User: The target is the protein component of ribonuclease P from Cyanophyceae: MSLARQYRLRSPKAFTQVYRAGKRAGARCLAIKALKLPEQAQSGCSGSRFGISISRKVSKKAVVRNRIKRQIRAALRSLLPQVQAGWQVVISVRSAGAACQYDEFLRELEKLLAKLEVIDGRP

The starting design is a 64-residue minibinder: HKELMKELEELIEYKWEAVNDGDLDDFLSAYWEFLKFKDKKGSDKEDEKLLEKFEKMYEKFKNQ

Structure prediction before any mutation:
């Protein structure tokens, strides 16, 4: 397991909130929607949470979808030190994402999350 | 039809907290796709196909 449960978005209610009110950004392999929670809705020093959506249209093979999820979660783990507090993020894998590798996922997540201010941008 | 989909979403949400992580990932992916179709198309025939898919997934979770 590459990403601890505390950093995972795990409820349909949270997914609905991100879908309806989140800001979006997209790249070749991935797209994201990100929602900043109001300070009152945050639980103390709670970190940000990430959900992953992979349609069966990307791959019908569970082995492939699980590999992609593992790689995305590993990339997120490496970016966690830069992640600002209070964000809820859904990462969607686009059809090109079936052929993408870890380095591409990491590069795109870095770019997309910085664009939406979920992580600190470049100095 | 609108009320049924809303009730289904609430019922799925309730069962969600009892489901293991493996089934959760697939369900959330389907749920996200459902939200996209519902928002984009509104209430039409494609929504009926998606609702059927969610009903099958709900039955799977309900029987666990």
């Amino acid at each position: 397991m590459s990403l601890a449960r505390q950093y995972r978005l795990r409820s349909p209610k949270a997914f609905t909130q991100v879908y309806r009110a989140g800001k979006r950004a997209g790249a070749r392999c991935l797209a994201i929607k990100a929602l900043k929670l109001p300070e009152q809705a945050q639980s103390g020093c709670s970190g940000s949470r990430f959900g992953i959506s992979i349609s069966r249209k990307v791959s019908k093979k569970a082995v492939v979808r699980n590999r992609i999820k593992r790689q995305i979660r590993a990339a997120l783990r490496s970016l966690l030190p830069q992640v600002q507090a209070g964000w809820q993020v859904v990462i969607s894998v686009r059809s090109a994402g079936a052929a993408c590798q870890y380095d591409e996922f990491l590069r795109e997540l870095e770019k997309l999350l910085a664009k939406l201010e979920v992580i600190d941008g470049r100095p | 039809h609108k009320e049924l989909m809303k009730e289904l979403e609430e019922l799925i949400e309730y069962k969600w907290e009892a489901v293991n992580d493996g089934d959760l990932d697939d369900f959330l992916s389907a749920y996200w796709e459902f939200l996209k179709f519902k928002d984009k198309k509104g209430s039409d025939k494609e929504d009926e196909k998606l609702l059927e898919k969610f009903e099958k997934m709900y039955e799977k979770f309900k029987n666990q």

Where does it sit?

Advisor: Its second helix lies across target P12, F15 and Y19, while its acidic side chains meet target R5, R10, K69 and R73. Every structure and outcome here is computed, not measured.

User: Each trial is compared with the parent, the best design so far. What does E to D at position 13 do?

Advisor: Binder E13 rests against target K13. The prediction is essentially unchanged, so the parent stays. D13 only grazes target S11 and P12, suggesting that the original contact contributes little.

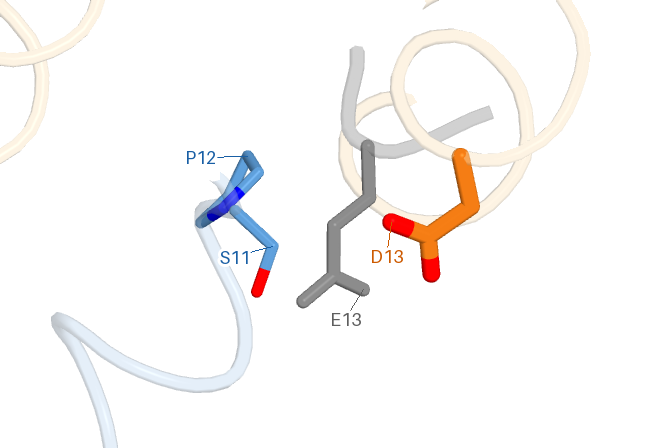
E to D at position 13, with the old side chain gray, the new one orange, and target S11 and P12 blue. These views use one predicted model apiece and draw its polar contacts as dashes; the text counts only contacts that most of the models share.

User: And D to V at position 39?

Advisor: Binder D39 lies against target Y19 and hydrogen-bonds to it. The variant comes out far behind in the prediction, with no reliable placement on the target. Valine's side chain cannot make that hydrogen bond, which may be the reason.

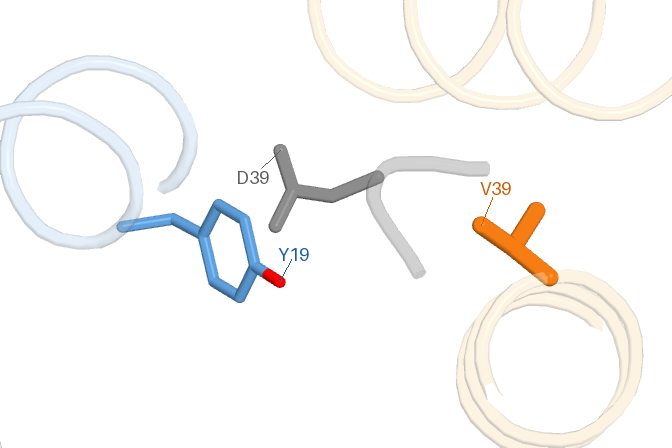
D to V at position 39, beside target Y19.

User: What about L to F at position 35?

Advisor: Binder L35 also touches target Y19. This substitution is expected to hurt. The binder's placement becomes uncertain, but a rigid aromatic ring may be too bulky where leucine fits.

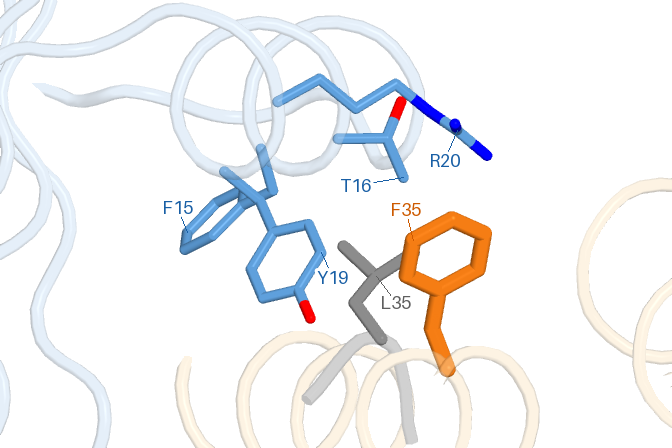
L to F at position 35, with target F15, T16, Y19 and R20.

User: Suppose E to K at position 33 comes with L to M at position 35?

Advisor: Binder E33 contacts target S55, and binder L35 meets target Y19. The pair falls far behind in the prediction and yields no trustworthy complex. Adding positive charge against a basic target is a plausible cause, though methionine could share the blame.

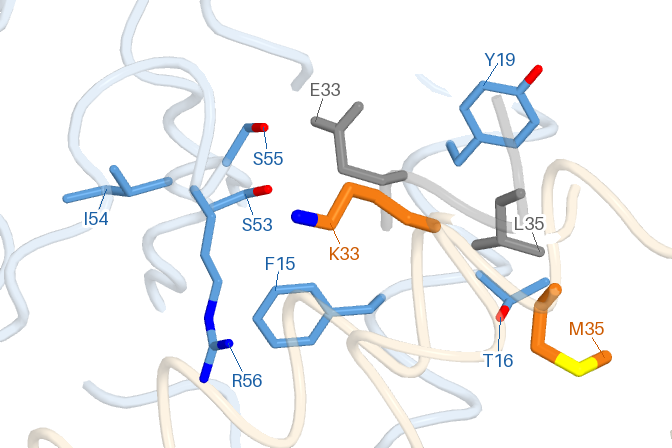
E to K at position 33 and L to M at position 35, with target residues including Y19, S55 and R56.

User: How does Y to F at position 31 fare?

Advisor: Binder Y31 covers target P12 and F15 and hydrogen-bonds to target T16. The variant is predicted to be about level with the parent and is not kept. Phenylalanine retains the ring contacts without the hydrogen bond, so the hydroxyl seems dispensable in this parent.

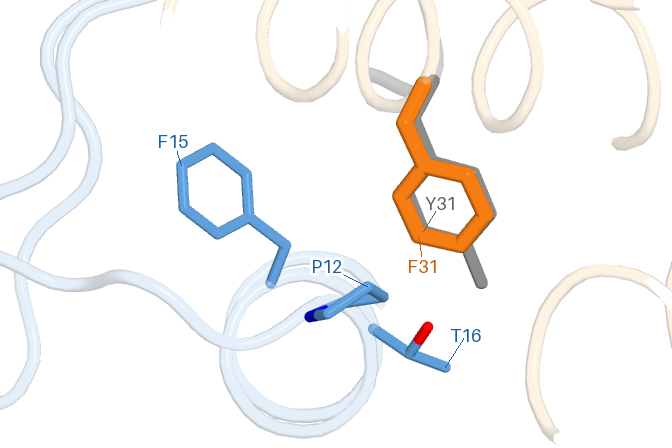
Y to F at position 31, with target P12, F15 and T16.

User: What happens with L to I at position 11?

Advisor: L11, in the binder's first helix, has no stable contact with the target. The variant comes out ahead in the prediction and becomes the parent. I11 makes no steady contact either, but binder F27 now reaches target P12, and binder L28 and Y58 reach target S11, while binder W16 stops packing against target R10. Isoleucine's different branching may adjust how the helices sit together.

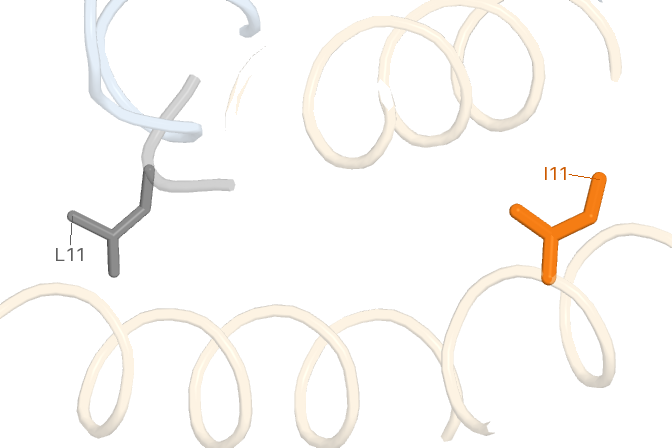
L to I at position 11, with no target residue close enough to draw.

User: And Y to F at position 31 in this parent?

Advisor: Binder Y31 still touches target P12 and F15 and bonds to target T16. Here the substitution is expected to hurt, so tyrosine stays. The hydrogen bond disappears again, and binder K38 now sits near the similarly charged target R20. Since losing the hydroxyl is tolerated in the starting design, its value probably depends on the surrounding arrangement.

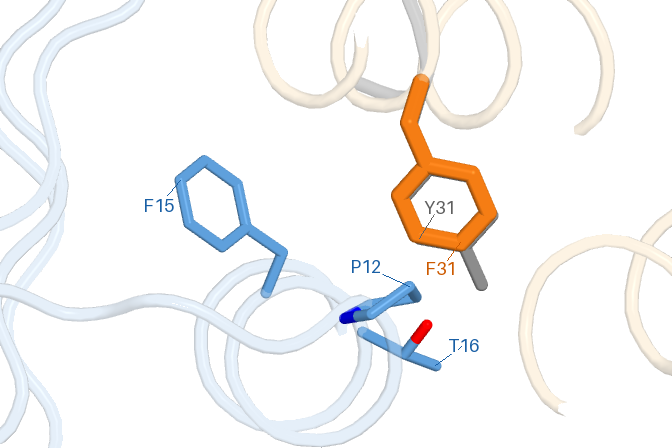
Y to F at position 31, beside target P12, F15 and T16.

User: What about L to I at position 24 with W to N at position 32?

Advisor: Binder L24 leans on target R10. Binder W32 nestles among target F15, Y19, K33, S53 and V90 and hydrogen-bonds to target S92. The prediction puts this variant far behind, without a dependable placement. Small, polar asparagine probably cannot fill the tryptophan's space, although neither substitution is tested alone.

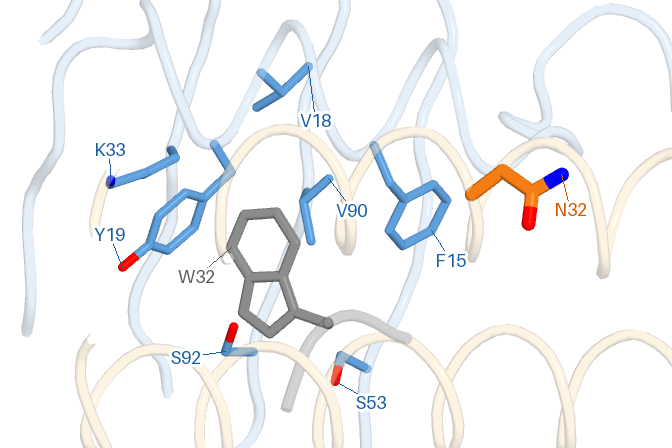
W to N at position 32, with target residues including F15, Y19, V90 and S92.

User: How about H to P at position 1 with K to Y at position 41?

Advisor: Neither H1, at the binder's tip, nor K41, in its second helix, steadily touches the target. Together the substitutions are expected to help greatly, and both enter the parent. The new residues also lack steady target contacts. Elsewhere, binder E13 gains a salt bridge to target R56, and binder Y14 meets target S55 and bonds to the backbone of target I54, while binder F27 leaves target P12. The first helix appears to engage differently, but the contacts do not reveal why, or which substitution is responsible.

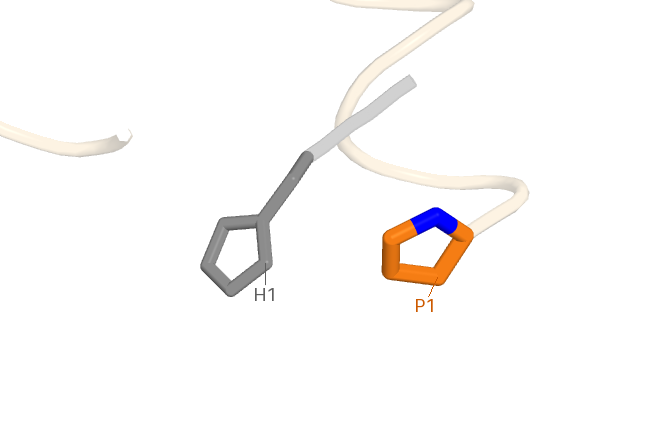
H to P at position 1, with no target residue near enough to show.

User: What do Y to Q at position 14 and D to Q at position 25 do?

Advisor: Binder Y14 lies against target S55, R56 and R65, hydrogen-bonding to R65 and the I54 backbone. Binder D25 touches target K69 and forms a salt bridge with target R73. The pair comes out far behind in the prediction. Q14 keeps only the R56 contact, Q25 turns to target I52 and its backbone, and binder E13 loses its salt bridge. Removing the ring, the charge or both could account for it.

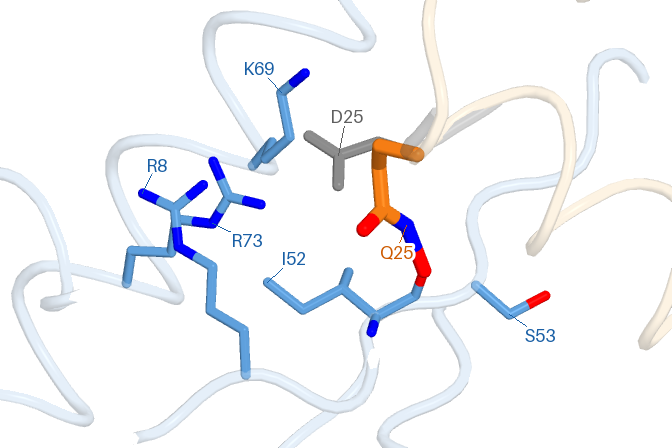
D to Q at position 25, with target residues including I52, K69 and R73.

User: And F to L at position 61?

Advisor: F61, in the binder's third helix, just brushes target R10. The prediction hardly moves, and the parent stands. L61 has no steady target contact, so there is probably little to lose here.

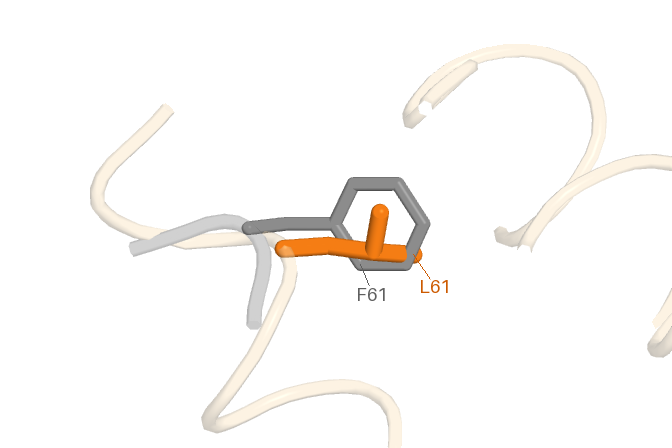
F to L at position 61, with no target residue within drawing range.

User: Suppose Y to E at position 31 joins L to K at position 35?

Advisor: Binder Y31 and L35 together cover target P12, F15, T16 and Y19. These substitutions are expected to hurt badly, and no convincing complex emerges. Charged side chains likely suit this largely nonpolar patch poorly, though their separate effects are unknown.

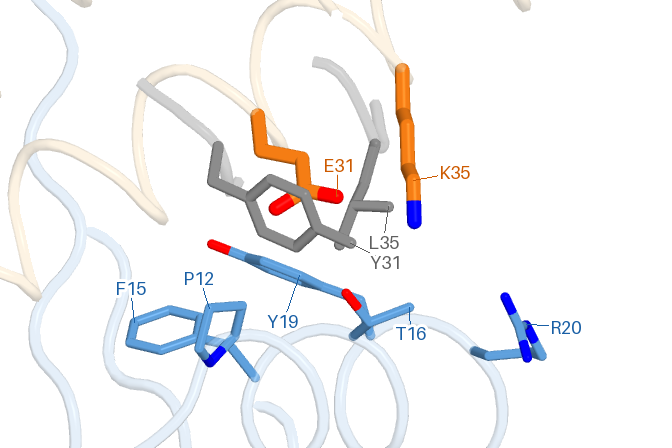
Y to E at position 31 and L to K at position 35, with target P12, F15, T16, Y19 and R20.

User: What does E to D at position 13 do in the current parent?

Advisor: Binder E13 now forms a salt bridge with target R56. The predicted result is again roughly a tie, and glutamate stays. The shorter aspartate scarcely reaches R56, suggesting that this particular bridge is not essential.

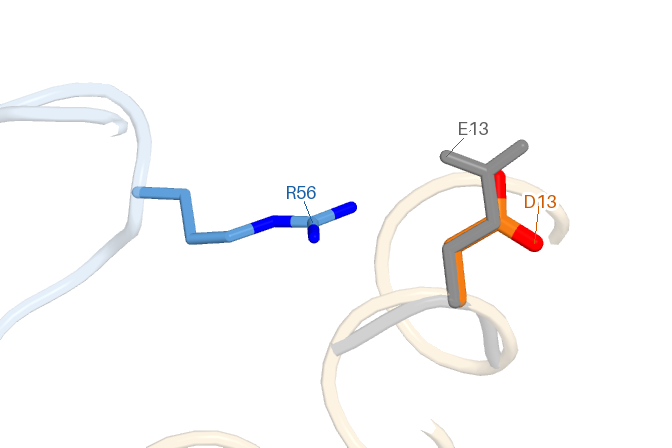
E to D at position 13, beside target R56.

User: How does E to Y at position 10 fare?

Advisor: Binder E10 also pairs with target R56. This variant lands far behind in the prediction. Y10 only skims target K57. Binder E17 and D26 lose their bridges to target R65 and K69, and binder Y14 leaves target S55, although binder D25 gains a bridge to K69 and binder F27 touches target P12. The glutamate may help hold the wider charged network in place.

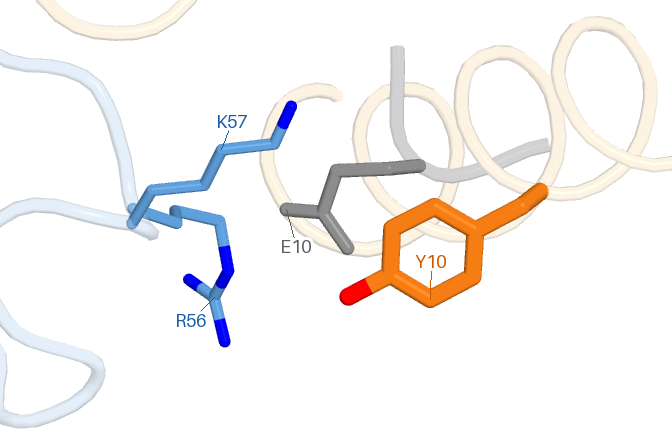
E to Y at position 10, with target R56 and K57.

User: What about E to M at position 7?

Advisor: E7, in the binder's first helix, has no lasting target contact. The substitution is expected to hurt greatly. M7 grazes target K57, binder E13 loses its bridge to target R56, and binder D25 gains one to target K69. These shifts hardly explain so large an effect; losing negative charge near a basic surface may contribute.

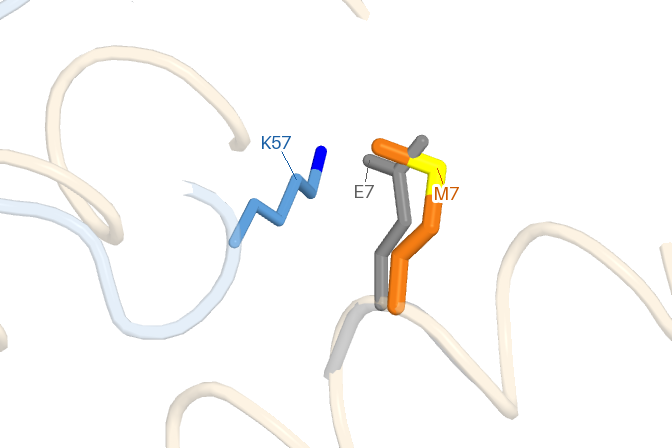
E to M at position 7, near target K57.

User: And D to S at position 47?

Advisor: D47, in the binder's third helix, makes no steady contact with the target. The variant comes out ahead in the prediction and becomes the parent. S47 makes none either, so the contacts leave the gain unexplained.

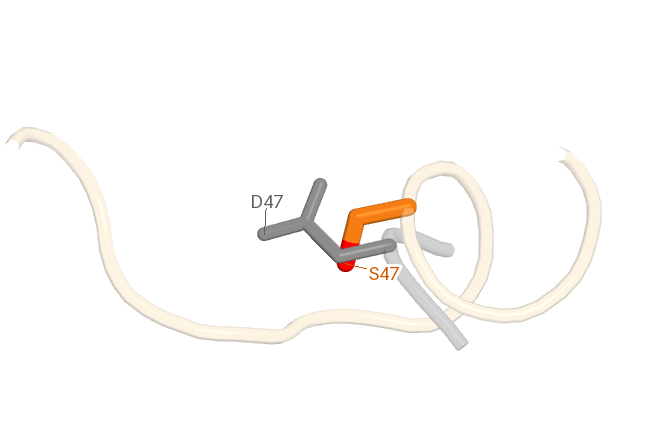
D to S at position 47, with no target residue close enough to appear.

User: Which design is best overall?

Advisor: It carries L to I at position 11, H to P at position 1, K to Y at position 41 and D to S at position 47. It comes out far ahead of the start in the prediction, with a confidently modelled interface, yet none of these residues steadily touches the target.

Its sequence is: PKELMKELEEIIEYKWEAVNDGDLDDFLSAYWEFLKFKDKYGSDKESEKLLEKFEKMYEKFKNQ

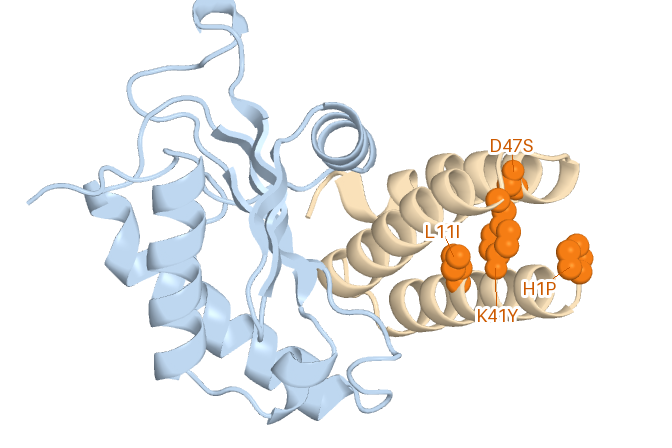
The whole final complex, with the target pale blue, the binder pale orange and side chains that differ from the start as orange spheres.

User: What does this target want from a binder?

Advisor: The predictions favor a nonpolar helix face over target P12, F15 and Y19. On the binder, that means leucines at 28 and 35, tyrosine at 31 and a large tryptophan at 32, with D39 hydrogen-bonding to target Y19 at the edge.

They also favor acidic partners for the target's basic residues: binder E10 and E17 for R56, binder E17 and D26 for R65, binder D23 and D26 for K69, and binder D25 for R73. Binder Y14 and S29 add hydrogen bonds to the target backbone, while binder positions 13 and 61 tolerate conservative substitutions.

The predictions disfavor phenylalanine at binder position 35 and the more hydrophobic replacements tried for the acids at 7, 10 and 39. Paired substitutions also caution, less specifically, against charges at 31 and 35, lysine at 33, a neutral residue at 25, and losing the rings at 14 or 32. The predicted gains come from leaving the contacting side chains intact and varying positions outside the interface.